The target is a thioredoxin domain-containing protein from Eubacteriales, or possibly one domain of it: MRENPLVIALFSDLECNVCLAITPELEVFSEKYKQAKFVTADVEVIKSLVGEYMVFVYPTIIIFAEGKETKRFERVFSMDDIEASIDRYHSLIFE

The starting design is a 63-residue minibinder: QKPKLYLTIKIFNGDESVIVPFADPDDPEEAVKELAEEVSEEDDEDQEIIVLLIRYLLRKFRQ

Structure prediction before any mutation:
Amino acid sequence: MRENPLVIALFSDLECNVCLAITPELEVFSEKYKQAKFVTADVEVIKSLVGEYMVFVYPTIIIFAEGKETKRFERVFSMDDIEASIDRYHSLIFE
Amino acid sequence: QKPKLYLTIKIFNGDESVIVPFADPDDPEEAVKELAEEVSEEDDEDQEIIVLLIRYLLRKFRQ
């Protein structure tokens, strides 16, 4: 069942101050692109696991179209570029 | 032991945050099974998103 053909995900952790600045802008986009789903995922590690098993880059924004990762933005990006990509996939999927 | 991961997932313009614990990062397949049981009580749209994010993170573990 595919209830969510367009998903925009922000991956962050507890220490990502840049992610705090991005979240309100994504919230504004979610009001504009109501057919898309916008989510944040905060990864919390209680032990020192991340340093050995996972190298996460924060902030990371991923666009999933039809359940597939189609676009990824890591570390440094403009919110204008993010919105342009969202708008393009939104038009392709819903218009 | 084995450390635990928590995912706090918030869906904008939707409902509440969902906290999804991983059982064991050293065994990602078991973590998916445990999380699938936990998300089975969410509505269909939220379940789909949560599974999508979990699968993405598990691929990161396996790389």
């Amino acid at each position: 069942m595919r209830e969510n053909p367009l998903v925009i995900a922000l991956f962050s952790d507890l220490e990502c101050n840049v992610c705090l600045a991005i979240t309100p802008e994504l919230e504004v986009f979610s009001e504009k692109y109501k057919q898309a789903k916008f989510v944040t995922a905060d990864v919390e590690v209680i032990k020192s696991l991340v340093g050995e098993y996972m190298v996460f880059v924060y902030p990371t924004i991923i666009i999933f179209a039809e359940g597939k990762e189609t676009k990824r933005f890591e570390r440094v990006f403009s919110m204008d570029d993010i919105e342009a990509s969202i708008d393009r996939y939104h038009s392709l999927i819903f218009e | 032991q084995k450390p635990k991961l928590y995912l706090t997932i918030k869906i904008f313009n939707g409902d509440e945050s969902v906290i999804v614990p991983f059982a064991d990062p050293d065994d990602p397949e078991e973590a998916v099974k445990e999380l699938a049981e936990e998300v089975s009580e969410e509505d269909d749209e939220d379940q789909e998103i949560i599974v999508l994010l979990i699968r993405y993170l598990l691929r990161k573990f396996r790389q």

The site has two parts. The binder's first strand pairs with the target through backbone hydrogen bonds to target F38, T40, D42, E44 and I46. The binder's second helix covers a hydrophobic surface that includes target V7, F11, V39, F56 and F64, with one end near the target's polar E3, N4 and K37. All structures and outcomes described here are computed predictions rather than measurements. Each mutant carries substitutions in the binder and is compared with the parent sequence, the best design up to that point.

The first mutant is F12->Q. This loop phenylalanine touches target T23, L26, E27, S30, F38 and T40. Assuming the binder acquires the substitution, the complex is predicted to be about as stable as before. Glutamine loses most of the packing but keeps the backbone bond to target F38 and adds a hydrogen bond to the target A36 backbone, which may compensate.

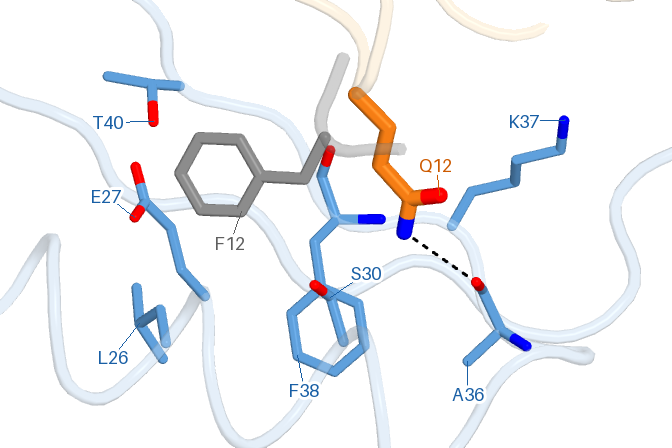
F12->Q is shown near target L26, A36 and F38, with the old side chain gray, the new one orange and target residues blue. Each close-up shows one of several predicted models, with close polar atoms joined by dashes; the discussion ignores those that don't recur across predictions.

In D44->S + E45->D + L52->I, binder D44 has no steady contact, E45 forms a salt bridge with target K37, and L52 touches target V7, F64 and G67. The combination does not appreciably alter predicted affinity. The salt bridge survives, S44 hydrogen-bonds to target E3, and I52 loses target V7, so small gains and losses may cancel.

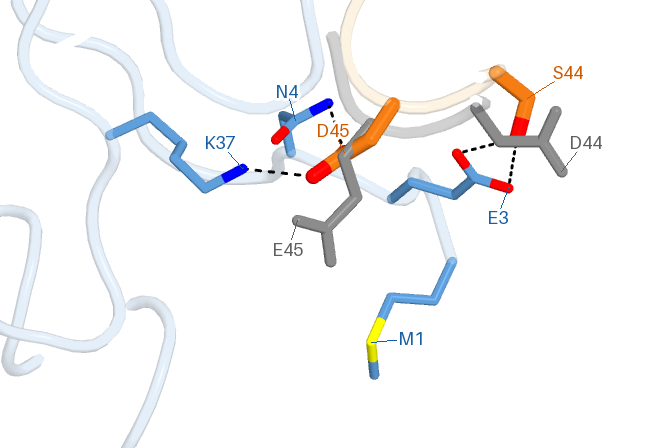
E45->D and D44->S are shown with target M1, E3, N4 and K37.

Next is I9->D + K10->R + K60->R. Binder I9 grazes target T40, K10 pairs with that residue's backbone, and K60 lies against target F56, near target R72. The change seems to hurt greatly, and no reliable complex is predicted. A new charge in the pairing strand could be responsible, but the three effects cannot be separated.

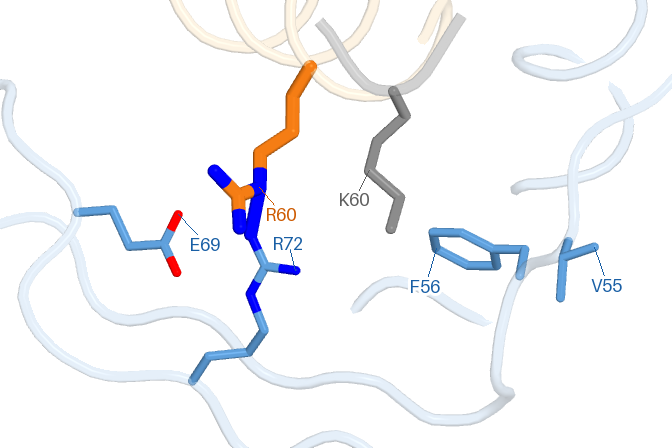
K60->R is shown with target F56, E69 and R72.

L5->E replaces a strand leucine that contacts target V43, V45 and M54. With it, the complex is expected to be about as stable as before. Glutamate makes only glancing contacts and two neighboring backbone bonds disappear, perhaps offset by new packing from binder Y6, F22 and F61.

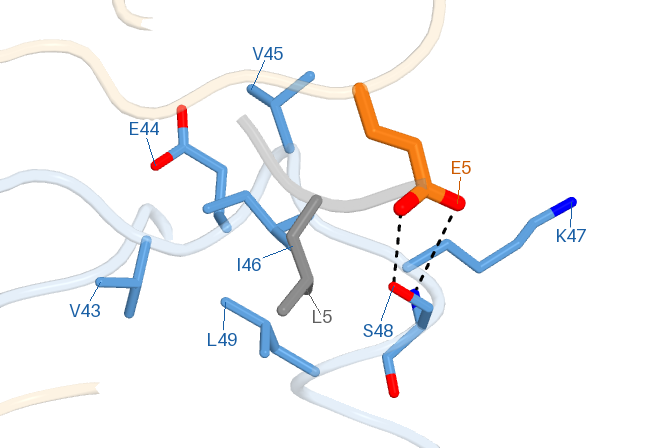
L5->E is shown with target V43, V45, I46 and S48.

E45->D alone shortens the helix side chain that touches target E3 and pairs with target K37. Predicted affinity is essentially unaltered. Aspartate keeps both the salt bridge and the like-charge approach to target E3, which probably explains the tie.

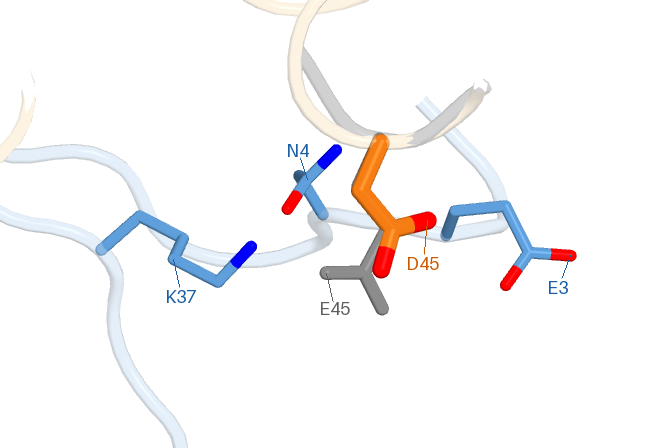
E45->D is shown with target E3, N4 and K37.

F12->T + E48->W + I49->S alters the loop phenylalanine and two helix residues. Binder E48 hydrogen-bonds to the backbone of target R2, E3 and N4, while I49 rests against target N4, K37 and V39. The change seems to hurt badly. The binder can no longer be placed reliably, possibly because polar anchoring and hydrophobic packing are disturbed together.

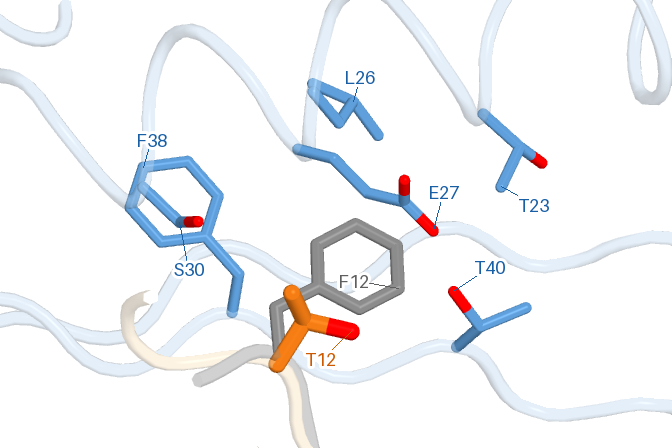
F12->T is shown with target L26, E27, F38 and T40.

R55->L replaces a helix arginine with no lasting target contact. Assuming the binder acquires it, the modelled complex is about as stable as before. Leucine finds no partner either, suggesting that this position lies outside the interface.

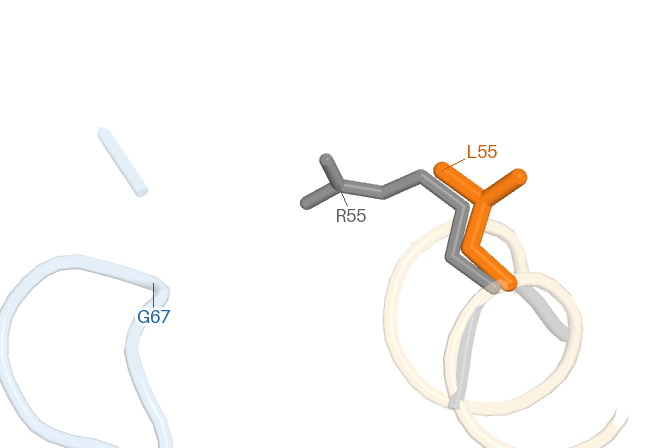
R55->L is shown with target G67.

E45->Y + I49->Q + F61->L replaces the salt-bridging glutamate, the isoleucine beside target V39, and a phenylalanine touching target M54. Together they sharply decrease predicted affinity. No dependable arrangement emerges. A polar residue at binder position 49 is again a suspect, though never tested alone.

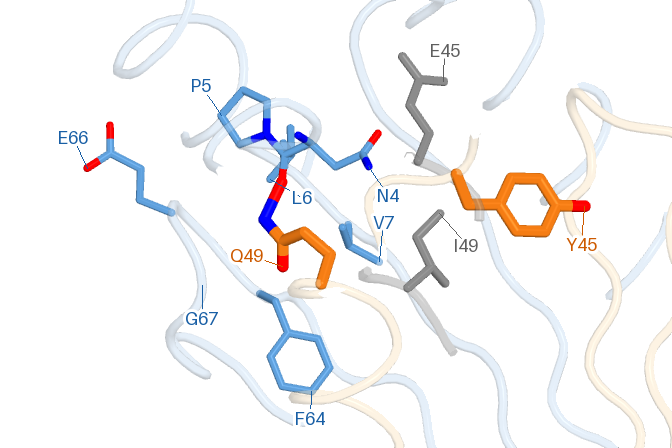
I49->Q and E45->Y are shown with target N4, V7 and F64.

In Y6->R + K10->R + L57->V, binder Y6 and K10 make backbone bonds to target E44 and T40, Y6 also touches target I46, and L57 meets target F11, V43 and F56. The change seems to help predicted binding, and this mutant replaces the starting design as the parent sequence. The backbone bonds persist, V57 keeps the leucine's partners, and R6 lies against target E44. Charge attraction there may contribute, although no single substitution can be credited. Since K10->R is tolerated here, its earlier companions I9->D and K60->R become the likelier causes of that loss.

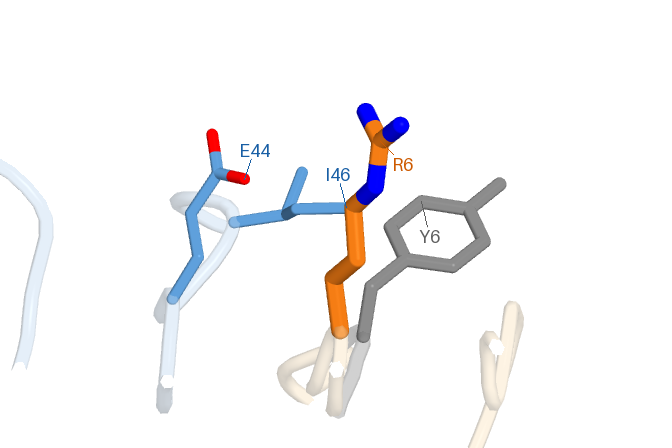
Y6->R is shown with target E44 and I46.

L5->Y replaces a leucine that, in this parent sequence, contacts only target V45. With tyrosine, the complex is predicted to be far more stable, and the substitution is carried forward. Y5 reaches target V43, V45, Y53 and M54 and hydrogen-bonds to the M54 backbone. The ring probably fills a hydrophobic patch while holding its hydroxyl against a polar partner.

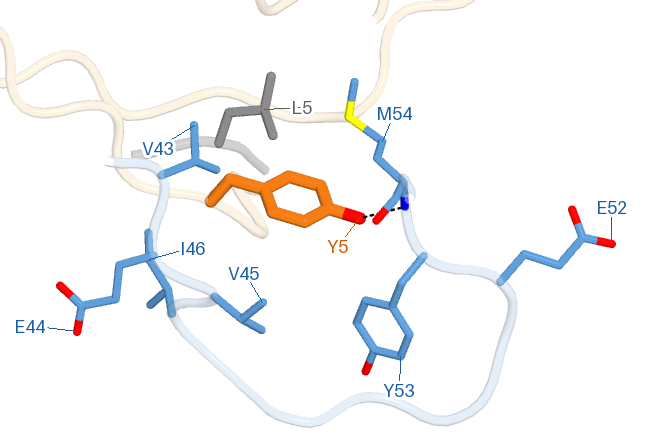
L5->Y is shown with target V43, V45, Y53 and M54.

F22->M changes a residue of the binder's second strand that touches target V43. It greatly decreases predicted affinity. Methionine makes no steady contact, binder Y5 loses target Y53, and binder V57 loses target V43 and F56. The rigid ring may therefore brace neighboring interface residues.

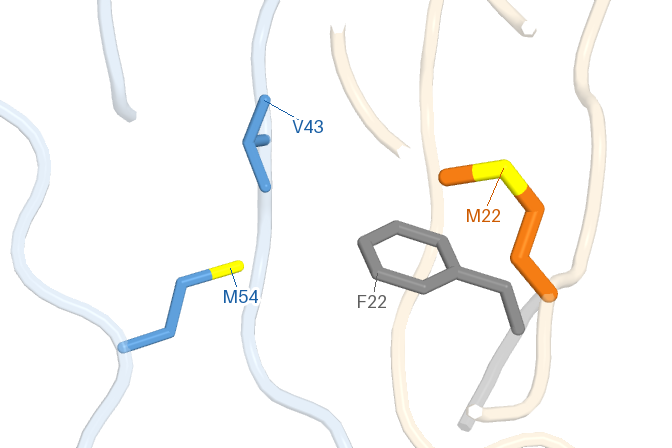
F22->M is shown with target V43 and M54.

Y5->M replaces the tyrosine lying among target V43, V45, Y53 and M54. In the prediction, the change seems to hurt greatly. Methionine only brushes target V43, E44 and V45, and the hydrogen bond is gone. As with leucine, hydrophobicity alone apparently cannot match a ring bearing a hydroxyl.

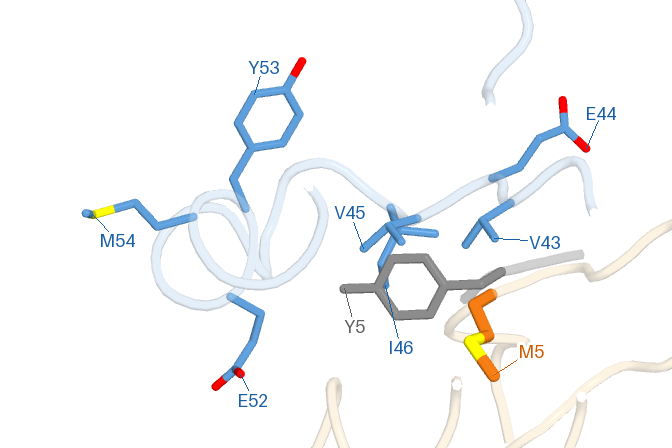
Y5->M is shown with target V43, V45, Y53 and M54.

D24->Y + E48->L + I49->Y changes a loop residue that skims target M54, the glutamate bonded to the target's N-terminal backbone, and the isoleucine against target V39. Assuming the binder acquires all three, the complex is expected to be far less stable. Its geometry is uncertain, but leucine cannot make glutamate's side-chain hydrogen bonds, and tyrosine may crowd position 49.

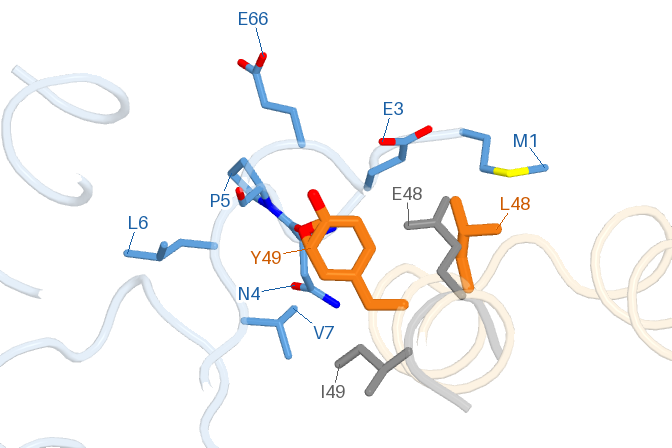
I49->Y and E48->L are shown with target M1, E3, N4 and V7.

E45->S replaces the glutamate that touches target E3 and forms the salt bridge with target K37. The change increases predicted affinity and joins the parent sequence. Serine keeps the backbone bond to target N4 and hydrogen-bonds to target N4 and K37. Unlike aspartate, it removes negative charge near target E3, which plausibly helps outweigh the lost salt bridge.

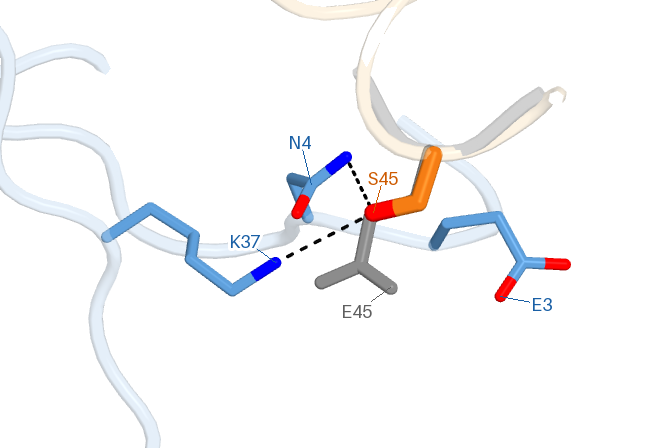
E45->S is shown with target E3, N4 and K37.

In F12->I + D44->E + Y56->F, binder F12 touches target L26, E27, F38, V39 and T40, D44 has no steady partner, and Y56 contacts target F11, I62 and F64. The change seems to hurt predicted binding. F56 keeps the tyrosine's packing, but I12 loses target V39 and binder E44 brings like charge near target E3. Either could contribute.

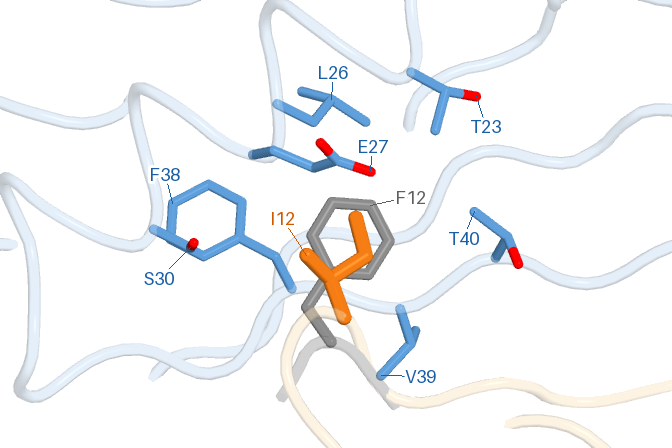
F12->I is shown with target L26, E27, F38 and V39.

Y56->F alone removes the hydroxyl from the ring against target F11, I62 and F64. The complex is predicted to be about as stable as before, and the parent sequence stands. Phenylalanine keeps those contacts and adds target R72. The hydroxyl appears dispensable, so the preceding loss more likely involves F12->I or D44->E.

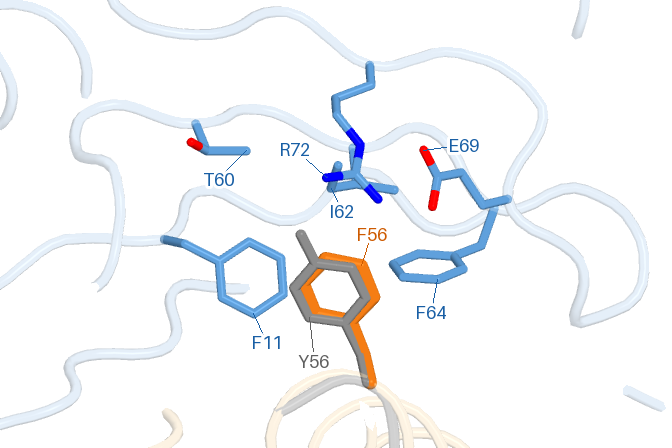
Y56->F is shown with target F11, I62, F64 and R72.

The best design carries L5->Y + Y6->R + K10->R + E45->S + L57->V and is predicted to bind far better than the start, with a confidently modelled interface: QKPKYRLTIRIFNGDESVIVPFADPDDPEEAVKELAEEVSEEDDSDQEIIVLLIRYVLRKFRQ

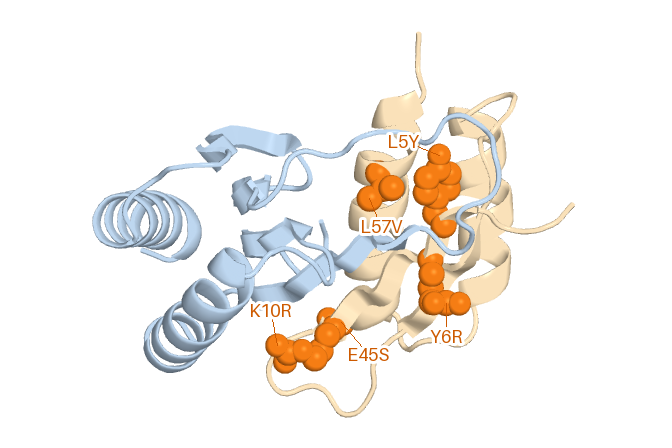
The final complex is shown with the target pale blue, the binder pale orange and side chains that differ from the start as orange spheres.

Against this target, the predictions favor a binder whose residues 4, 6, 8, 10 and 12 pair with the target backbone from I46 to F38. The clearest side-chain preferences are tyrosine at binder position 5, reaching target Y53 and M54, and a supporting phenylalanine at 22. Methionine is best avoided at both. Arginine at 6 forms a salt bridge with target E44 in the final model, although its benefit is not isolated.

On the binder's helix, the predictions favor small, neutral serine at 45 and accept either tyrosine or phenylalanine at 56. The best design also keeps E48 bonded to the target's N-terminal backbone, and hydrophobic residues at 49, 52, 53, 57 and 61. Combined substitutions suggest, less firmly, avoiding charge at binder position 9, nonpolar residues at 48, and polar or bulky residues at 49.